# Fitting a helical minibinder to Cmr5

Aromatic rings flanked by charges pose a double problem for a binder. It has to cover the rings with nonpolar side chains of a suitable shape while leaving the charged groups either a partner or access to water. The site considered here, on the bacterial CRISPR type III-B/RAMP module-associated protein Cmr5, was such a surface: its helices displayed a tryptophan, a phenylalanine and a tyrosine among small nonpolar residues and arginines.

Target sequence: MSLTTRNKLEQGRAAMAYRYAEEGARLSKKKEYKSYVKKMPMMIKVNGLGAAVAFAFSKGAKNGEPSKDTPWGLIYHQLAEWVSTEKQLVSLGQKSFANALTELDSAQYRAVTNEVLALLNWMRRFSEGLIEGESEDI

Starting binder, 69 residues: SSEELIEILAKMFVEALREVKEMIKNSGNSGEAIKELKEFVKELKEFLKEKGISMEKVLKVVRKKLLSQ

This is the structural model for those sequences.
């Protein structure tokens, strides 16, 4: 079942963040997922949304494509789905999410950045509750 | 379970209150802190409605946690 079909009733930001955190909690590297969701807001604030998303793309890639089986790849796909499919703030067409961000004007870029930060805050909150322990990734 | 989720949400609420207190203490800007708390509560209410969970149940656990500190 696609996420779009499941969301015909227009779920809010916290509800989707809860679902995303549940997906993260099912990863073998769930502690890394939790750690990365906690770190990404600062990466966005310091380096910008585009750079943070490109980093997640690169770190989450398997055979050149972000994989939902990796913590960064899952986060990448979750953010893409939220801003493009659920909130319809970004039109992807045939572009990757990372590339689509480079084409936004200043107002669009700011709106997407604010929405991503708001979602990540709820994802962090739920990840902290759903995933025990801390990453040993150094 | 609904009880586990209520516990998570209550911890979340306690932390949000602590963050508001720190904002006021550090900057003295209670207007900004209150605005952030209102937004959190608004989104929490929407989430609780979607899950069929009473805000009263969450707040009961919040009060219990605050009294134990």
């Amino acid at each position: 079942m696609s996420l779009t079909t499941r969301n015909k009733l227009e779920q809010g930001r916290a509800a989707m963040a809860y679902r995303y955190a549940e997906e993260g909690a099912r990863l073998s590297k769930k502690k890394e997922y939790k750690s990365y969701v906690k770190k990404m807001p600062m990466m966005i604030k310091v380096n910008g949304l585009g750079a943070a998303v490109a980093f997640a793309f690169s770190k989450g890639a398997k055979n050149g494509e972000p994989s939902k089986d990796t913590p960064w790849g899952l986060i990448y796909h979750q953010l893409a789905e939220w801003v493009s499919t659920e909130k319809q703030l970004v039109s992807l067409g045939q572009k990757s999410f990372a590339n689509a961000l480079t084409e936004l004007d200043s107002a669009q870029y700011r709106a997407v950045t604010n929405e991503v930060l708001a979602l990540l805050n709820w994802m962090r909150r739920f990840s902290e509750g759903l995933i025990e322990g801390e990453s040993e990734d150094i | 379970s609904s009880e586990e989720l209520i516990e998570i949400l209550a911890k979340m609420f306690v932390e949000a209150l602590r963050e508001v207190k720190e904002m006021i203490k550090n900057s003295g800007n209670s207007g900004e802190a209150i605005k952030e708390l209102k937004e959190f509560v608004k989104e929490l209410k929407e989430f609780l409605k979607e899950k069929g969970i009473s805000m009263e149940k969450v707040l009961k656990v919040v009060r219990k946690k605050l009294l134990s500190q």

All structures and binding outcomes described here came from computation, not from measurement.

In the starting model, the binder met the target with two helices. On helix 1, Leu5 lay against target Tyr18, Ile8 against Gly129 and Leu130, Leu9 against Phe126, and Met12 against Trp122, Arg125 and Phe126. Helix 2 contributed Phe40, Glu43, Phe47, Glu50 and Lys51. Each round made one substitution in the running best, initially the starting design, and compared the two.

## Round 1: Gly31Pro

With Gly31Pro, in helix 2, the design was predicted to bind more weakly. Neither residue made a lasting contact with the target, so contacts did not explain the loss. Proline lacks a backbone amide hydrogen and allows few backbone angles, and it may have disturbed the binder's own shape. Glycine stayed.

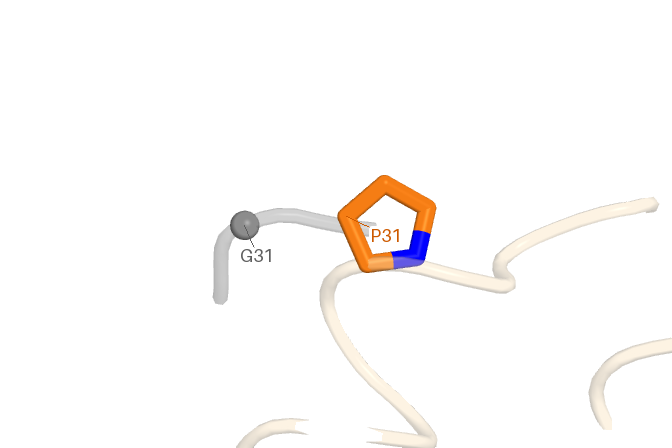
Gly31Pro, with no target residue near enough to draw; close-ups show the old side chain in gray, the new one in orange and target residues in blue. Here and below, any dashes link polar atoms that lie close in one sampled model; the discussion ignores those that don't recur across predictions.

## Round 2: Ile8Leu

Ile8Leu, in helix 1, came out about level in the prediction. Leucine kept isoleucine's contacts with target Gly129 and Leu130 and also reached Phe126. The two isomers are similarly hydrophobic, and this patch apparently accepted either branching pattern. The added contact brought no clear benefit, and Ile8 was retained.

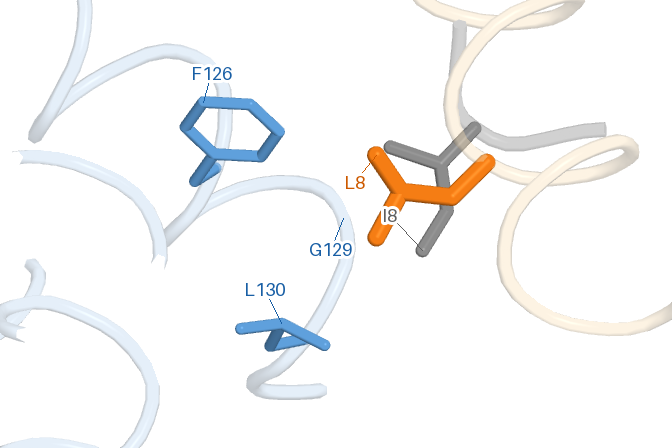
Ile8Leu beside target Phe126, Gly129 and Leu130.

## Round 3: Glu50Lys

Reversing a charge on helix 2 with Glu50Lys put the design far behind in the prediction. Glutamate had formed a hydrogen bond to the backbone of target Gly12, whereas lysine formed one to the backbone of Glu10. That exchange alone hardly explained so large a loss. A positive charge may have been unwelcome along a stretch of the target that also carried Arg13. The substitution was dropped.

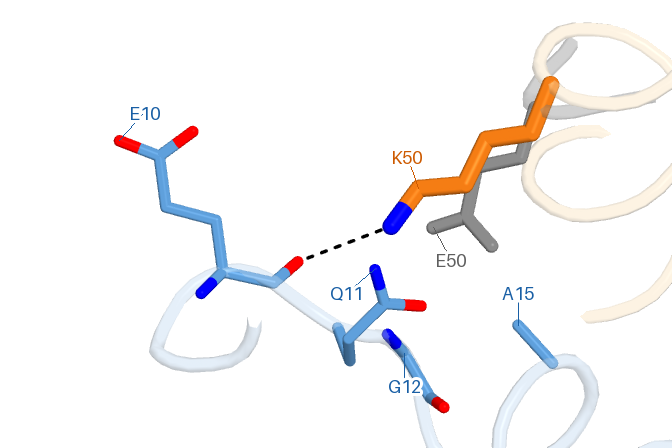
Glu50Lys with target Glu10, Gln11, Gly12 and Ala15.

## Round 4: Phe40Leu

The Phe40Leu variant was predicted to bind much more weakly and was discarded. From helix 2, phenylalanine had rested against target Trp122 and Arg125; with leucine, the binder could not be placed reliably on the target. A broad aromatic ring suits both an indole and arginine's flat, charged end, and the smaller aliphatic side chain probably could not stand in for it.

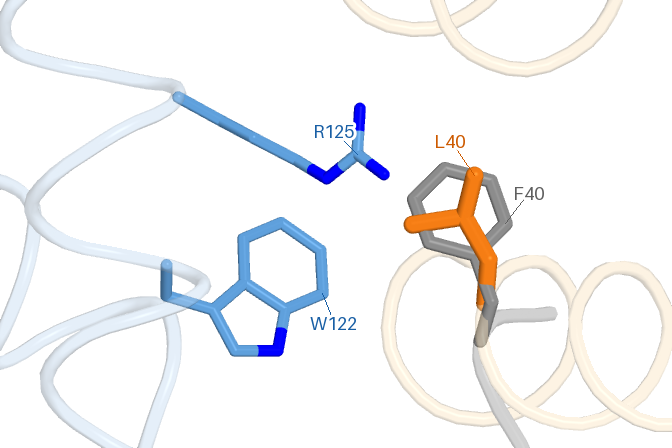
Phe40Leu with target Trp122 and Arg125.

## Round 5: Ile53Val

Ile53Val left predicted binding essentially unchanged. The position sat in a binder loop, and neither side chain engaged the target consistently, so removing one carbon presumably mattered little to the interface. The starting design remained the running best.

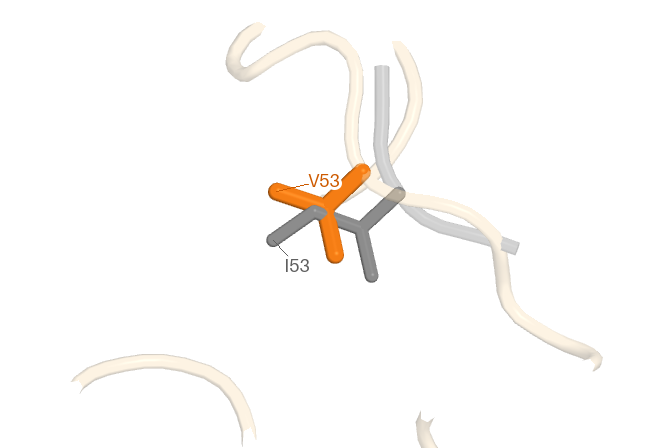
Ile53Val, with no target residue within drawing range.

## Round 6: Leu5Phe

Leu5Phe, near the start of helix 1, came out far behind in the prediction. Phenylalanine still met target Tyr18, as leucine had, but binder Leu9 lost its contact with target Phe126. The larger, rigid ring may have nudged the helix enough to loosen the packing one turn away. Leucine was kept.

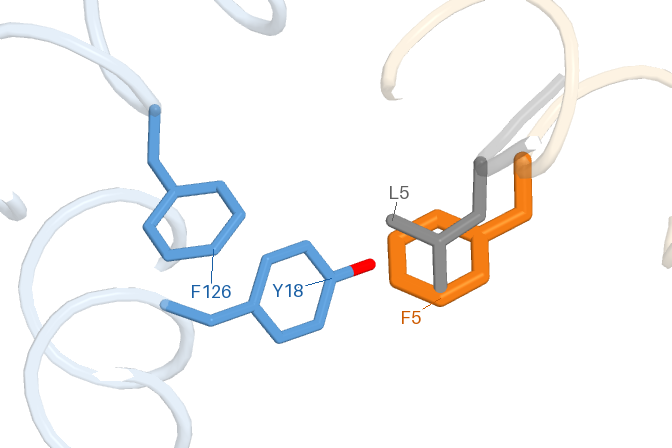
Leu5Phe next to target Tyr18 and Phe126.

## Round 7: Leu5Met

With Leu5Met, the design was also predicted to bind far more weakly. Methionine preserved the contact with target Tyr18, yet on the other helix, binder Glu50 lost its hydrogen bond to the target's Gly12 backbone. That distant change might have been a symptom of altered seating rather than the cause of the loss. Touching Tyr18 was evidently not enough, and Leu5 stayed.

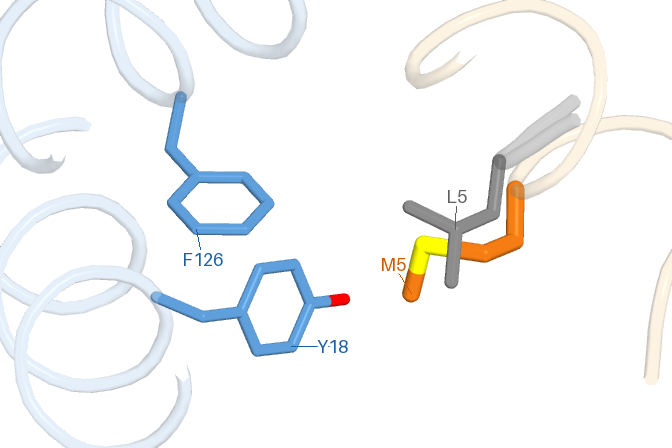
Leu5Met alongside target Tyr18 and Phe126.

## Round 8: Leu5Tyr

Leu5Tyr fell far behind the running best in the prediction and was set aside. No dependable bound arrangement emerged, so there were no new contacts to compare with leucine's contact on target Tyr18. Taken with phenylalanine and methionine, the result suggested that this position needed leucine's compact, branched shape and had little room for a longer side chain.

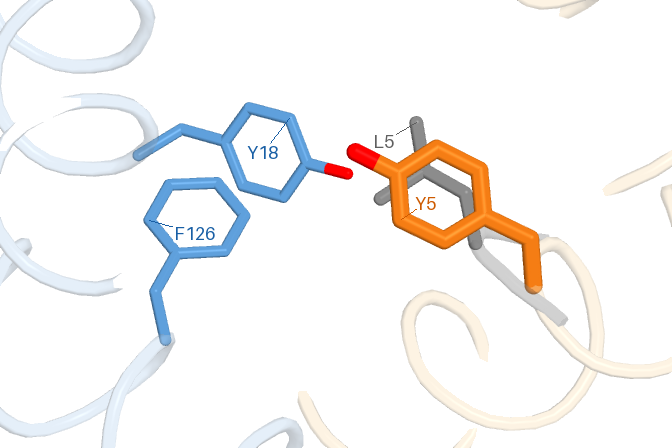
Leu5Tyr, superimposed on the earlier design's pose, with target Tyr18 and Phe126.

## Round 9: Phe47Tyr

Adding a hydroxyl on helix 2 through Phe47Tyr gave a design predicted to bind much more weakly. Phenylalanine had nestled among target Ala14, Ala15, Tyr18 and Phe126, while the variant's position on the target was uncertain. A buried hydroxyl gives up water and needs a hydrogen-bond partner in return, and this largely nonpolar pocket may have offered neither partner nor space. Phe47 was retained.

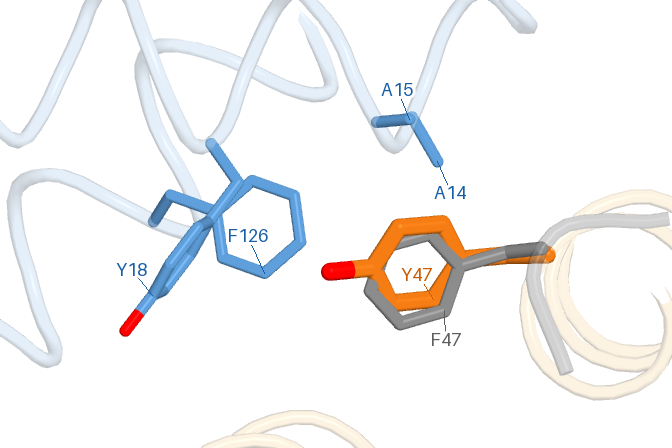
Phe47Tyr with target Ala14, Ala15, Tyr18 and Phe126.

## Round 10: Glu50Val

The Glu50Val variant was predicted to bind more tightly and became the running best. Glutamate's hydrogen bond to the target's Gly12 backbone disappeared, and valine made no persistent target contact, so the contacts did not account for the gain.

One reading that also fitted the lysine result was that a long, charged side chain here paid more in lost hydration and mobility than a backbone hydrogen bond returned, with positive charge costing most. A small, neutral valine would have avoided much of that price.

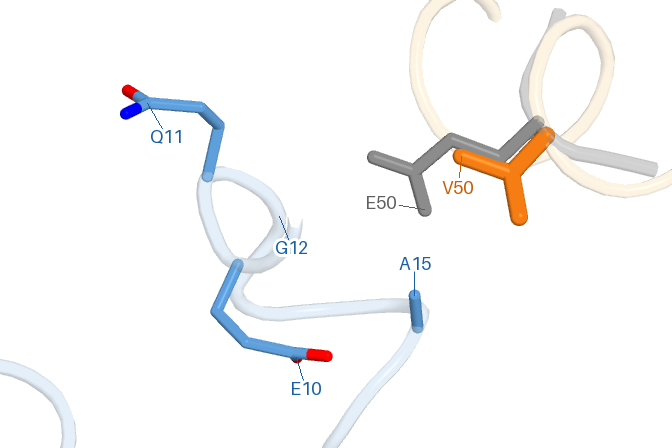
Glu50Val near target Glu10, Gln11, Gly12 and Ala15.

## Round 11: Leu44Ala

Made in helix 2 of the design carrying Val50, Leu44Ala came out behind in the prediction. Both leucine and alanine only grazed target Trp122, and the contact changes lay elsewhere. Binder Ile8 lost touch with target Leu130, binder Glu43 gained packing against target Arg13, and binder Glu46 and Lys49 settled against the target's Leu9.

Those additions did not rescue the variant. Leu44 may have braced the binder's helices and so positioned other side chains, and it stayed in place.

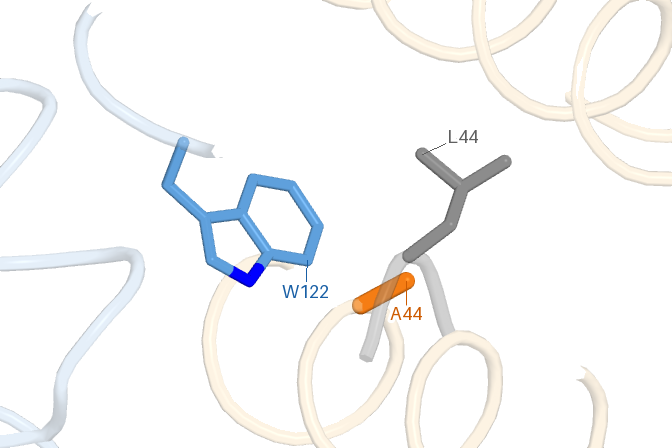
Leu44Ala beside target Trp122.

## Round 12: Glu19Asp

Shortening a helix 1 side chain with Glu19Asp produced a variant predicted to bind more weakly. Glutamate had just reached target Arg124, whereas aspartate had no regular target contact. The same charge on a shorter arm probably sat too far from the arginine, and aspartate is also less favorable in helices.

Binder Glu43 again gained packing on target Arg13, as did binder Glu46 and Lys49 on target Leu9, without offsetting the loss. Glu19 was kept.

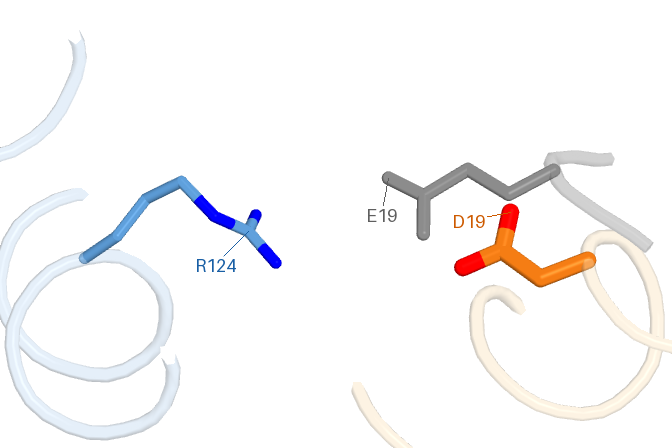
Glu19Asp with target Arg124.

## Round 13: Met12Ile

Met12Ile, in helix 1, came out ahead in the prediction and joined Glu50Val in the running best. Methionine had touched target Trp122, Arg125 and Phe126; isoleucine kept Arg125 and Phe126 but gave up the tryptophan. The gain therefore did not come from reaching more of the target. Isoleucine has fewer rotatable bonds, and it may have fitted against the ring and the arginine's nonpolar stem while sacrificing less freedom of motion.

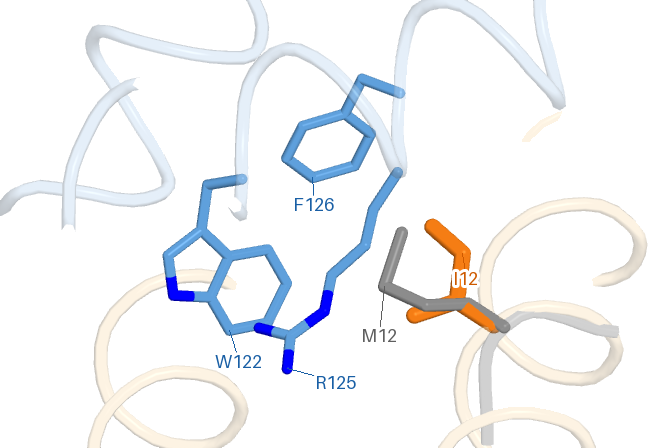
Met12Ile with target Trp122, Arg125 and Phe126.

## Round 14: Glu36Tyr

Glu36Tyr, in helix 2, was predicted to bind about as tightly as the running best. Glutamate had no stable target contact, while tyrosine formed a hydrogen bond to target Arg125. Such a bond can merely replace ones made with water, which might explain the lack of gain. The substitution was not carried forward.

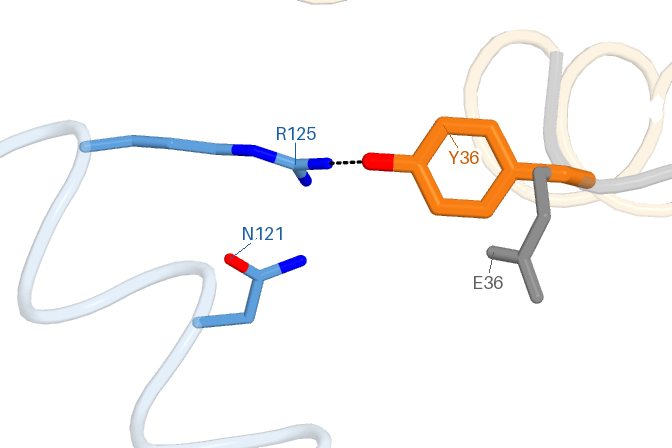
Glu36Tyr near target Asn121 and Arg125.

## Round 15: Ala16Val

The prediction for Ala16Val, in helix 1, was roughly a tie. Alanine had made no sustained contact, and valine only brushed target Arg125. There seemed to be room for the extra bulk but little for it to cover, and Ala16 remained.

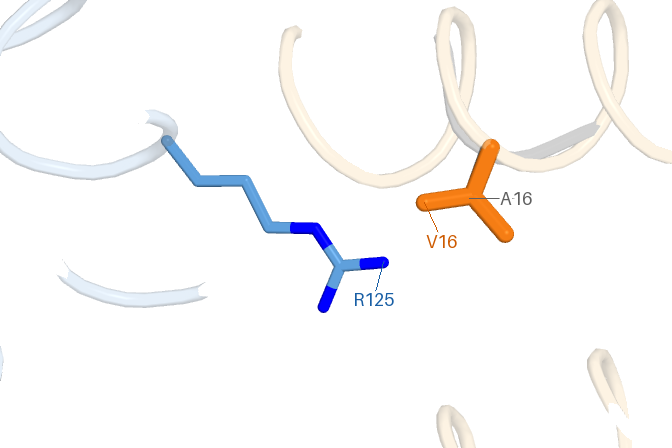
Ala16Val beside target Arg125.

## Round 16: Phe47Val

With Phe47Val, the design came out far behind in the prediction. Valine still reached target Ala14 and Ala15 from helix 2, but the contacts with Tyr18 and Phe126 were gone. Alongside the tyrosine result, this suggested a pocket that needed a side chain both large enough to meet those rings and nonpolar at its tip. Phenylalanine stayed.

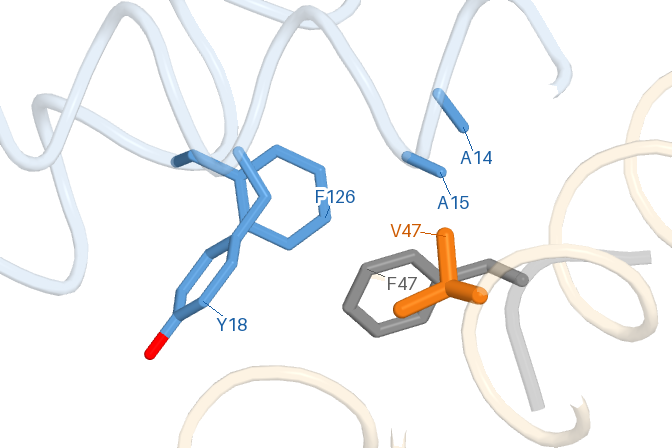
Phe47Val with target Ala14, Ala15, Tyr18 and Phe126.

## The final design: Met12Ile/Glu50Val

The best design overall carried Met12Ile/Glu50Val. It was predicted to bind more tightly than the starting design, and its interface was modelled with confidence.

Final sequence: SSEELIEILAKIFVEALREVKEMIKNSGNSGEAIKELKEFVKELKEFLKVKGISMEKVLKVVRKKLLSQ

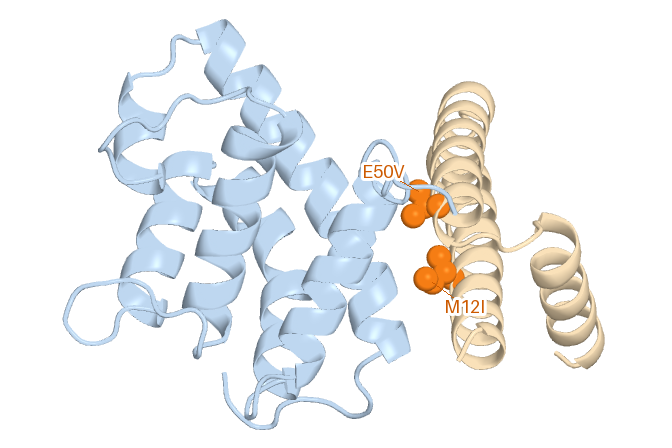
The whole final complex, with the target in pale blue, the binder in pale orange and the Met12Ile/Glu50Val side chains as orange spheres.

## What Cmr5 wanted from a binder

The predictions favored two phenylalanines on binder helix 2: Phe40 against target Trp122 and Arg125, and Phe47 among target Ala14, Ala15, Tyr18 and Phe126. On helix 1 they favored compact, branched hydrophobic residues: leucine at position 5 against target Tyr18, isoleucine or leucine at 8 over target Gly129 and Leu130, and isoleucine at 12 against target Arg125 and Phe126.

At binder position 19, glutamate was preferred to aspartate, and in the final model it formed a salt bridge with target Arg124. Binder Glu43 made a salt bridge with target Arg13 and a hydrogen bond to Trp122, while binder Leu9 and Lys51 lay against target Phe126 and Tyr18, respectively. Those three were never varied, so their importance went untested. At position 50, neutral valine was favored over either charged residue.

The predictions argued against shrinking either phenylalanine, adding a hydroxyl at 47, placing a longer or aromatic side chain at 5, or putting lysine at 50. Proline at 31 and alanine at 44 also cost predicted binding, despite little or no direct contact. Extra contacts were no guarantee of improvement: both substitutions that were kept gave up a contact with the target.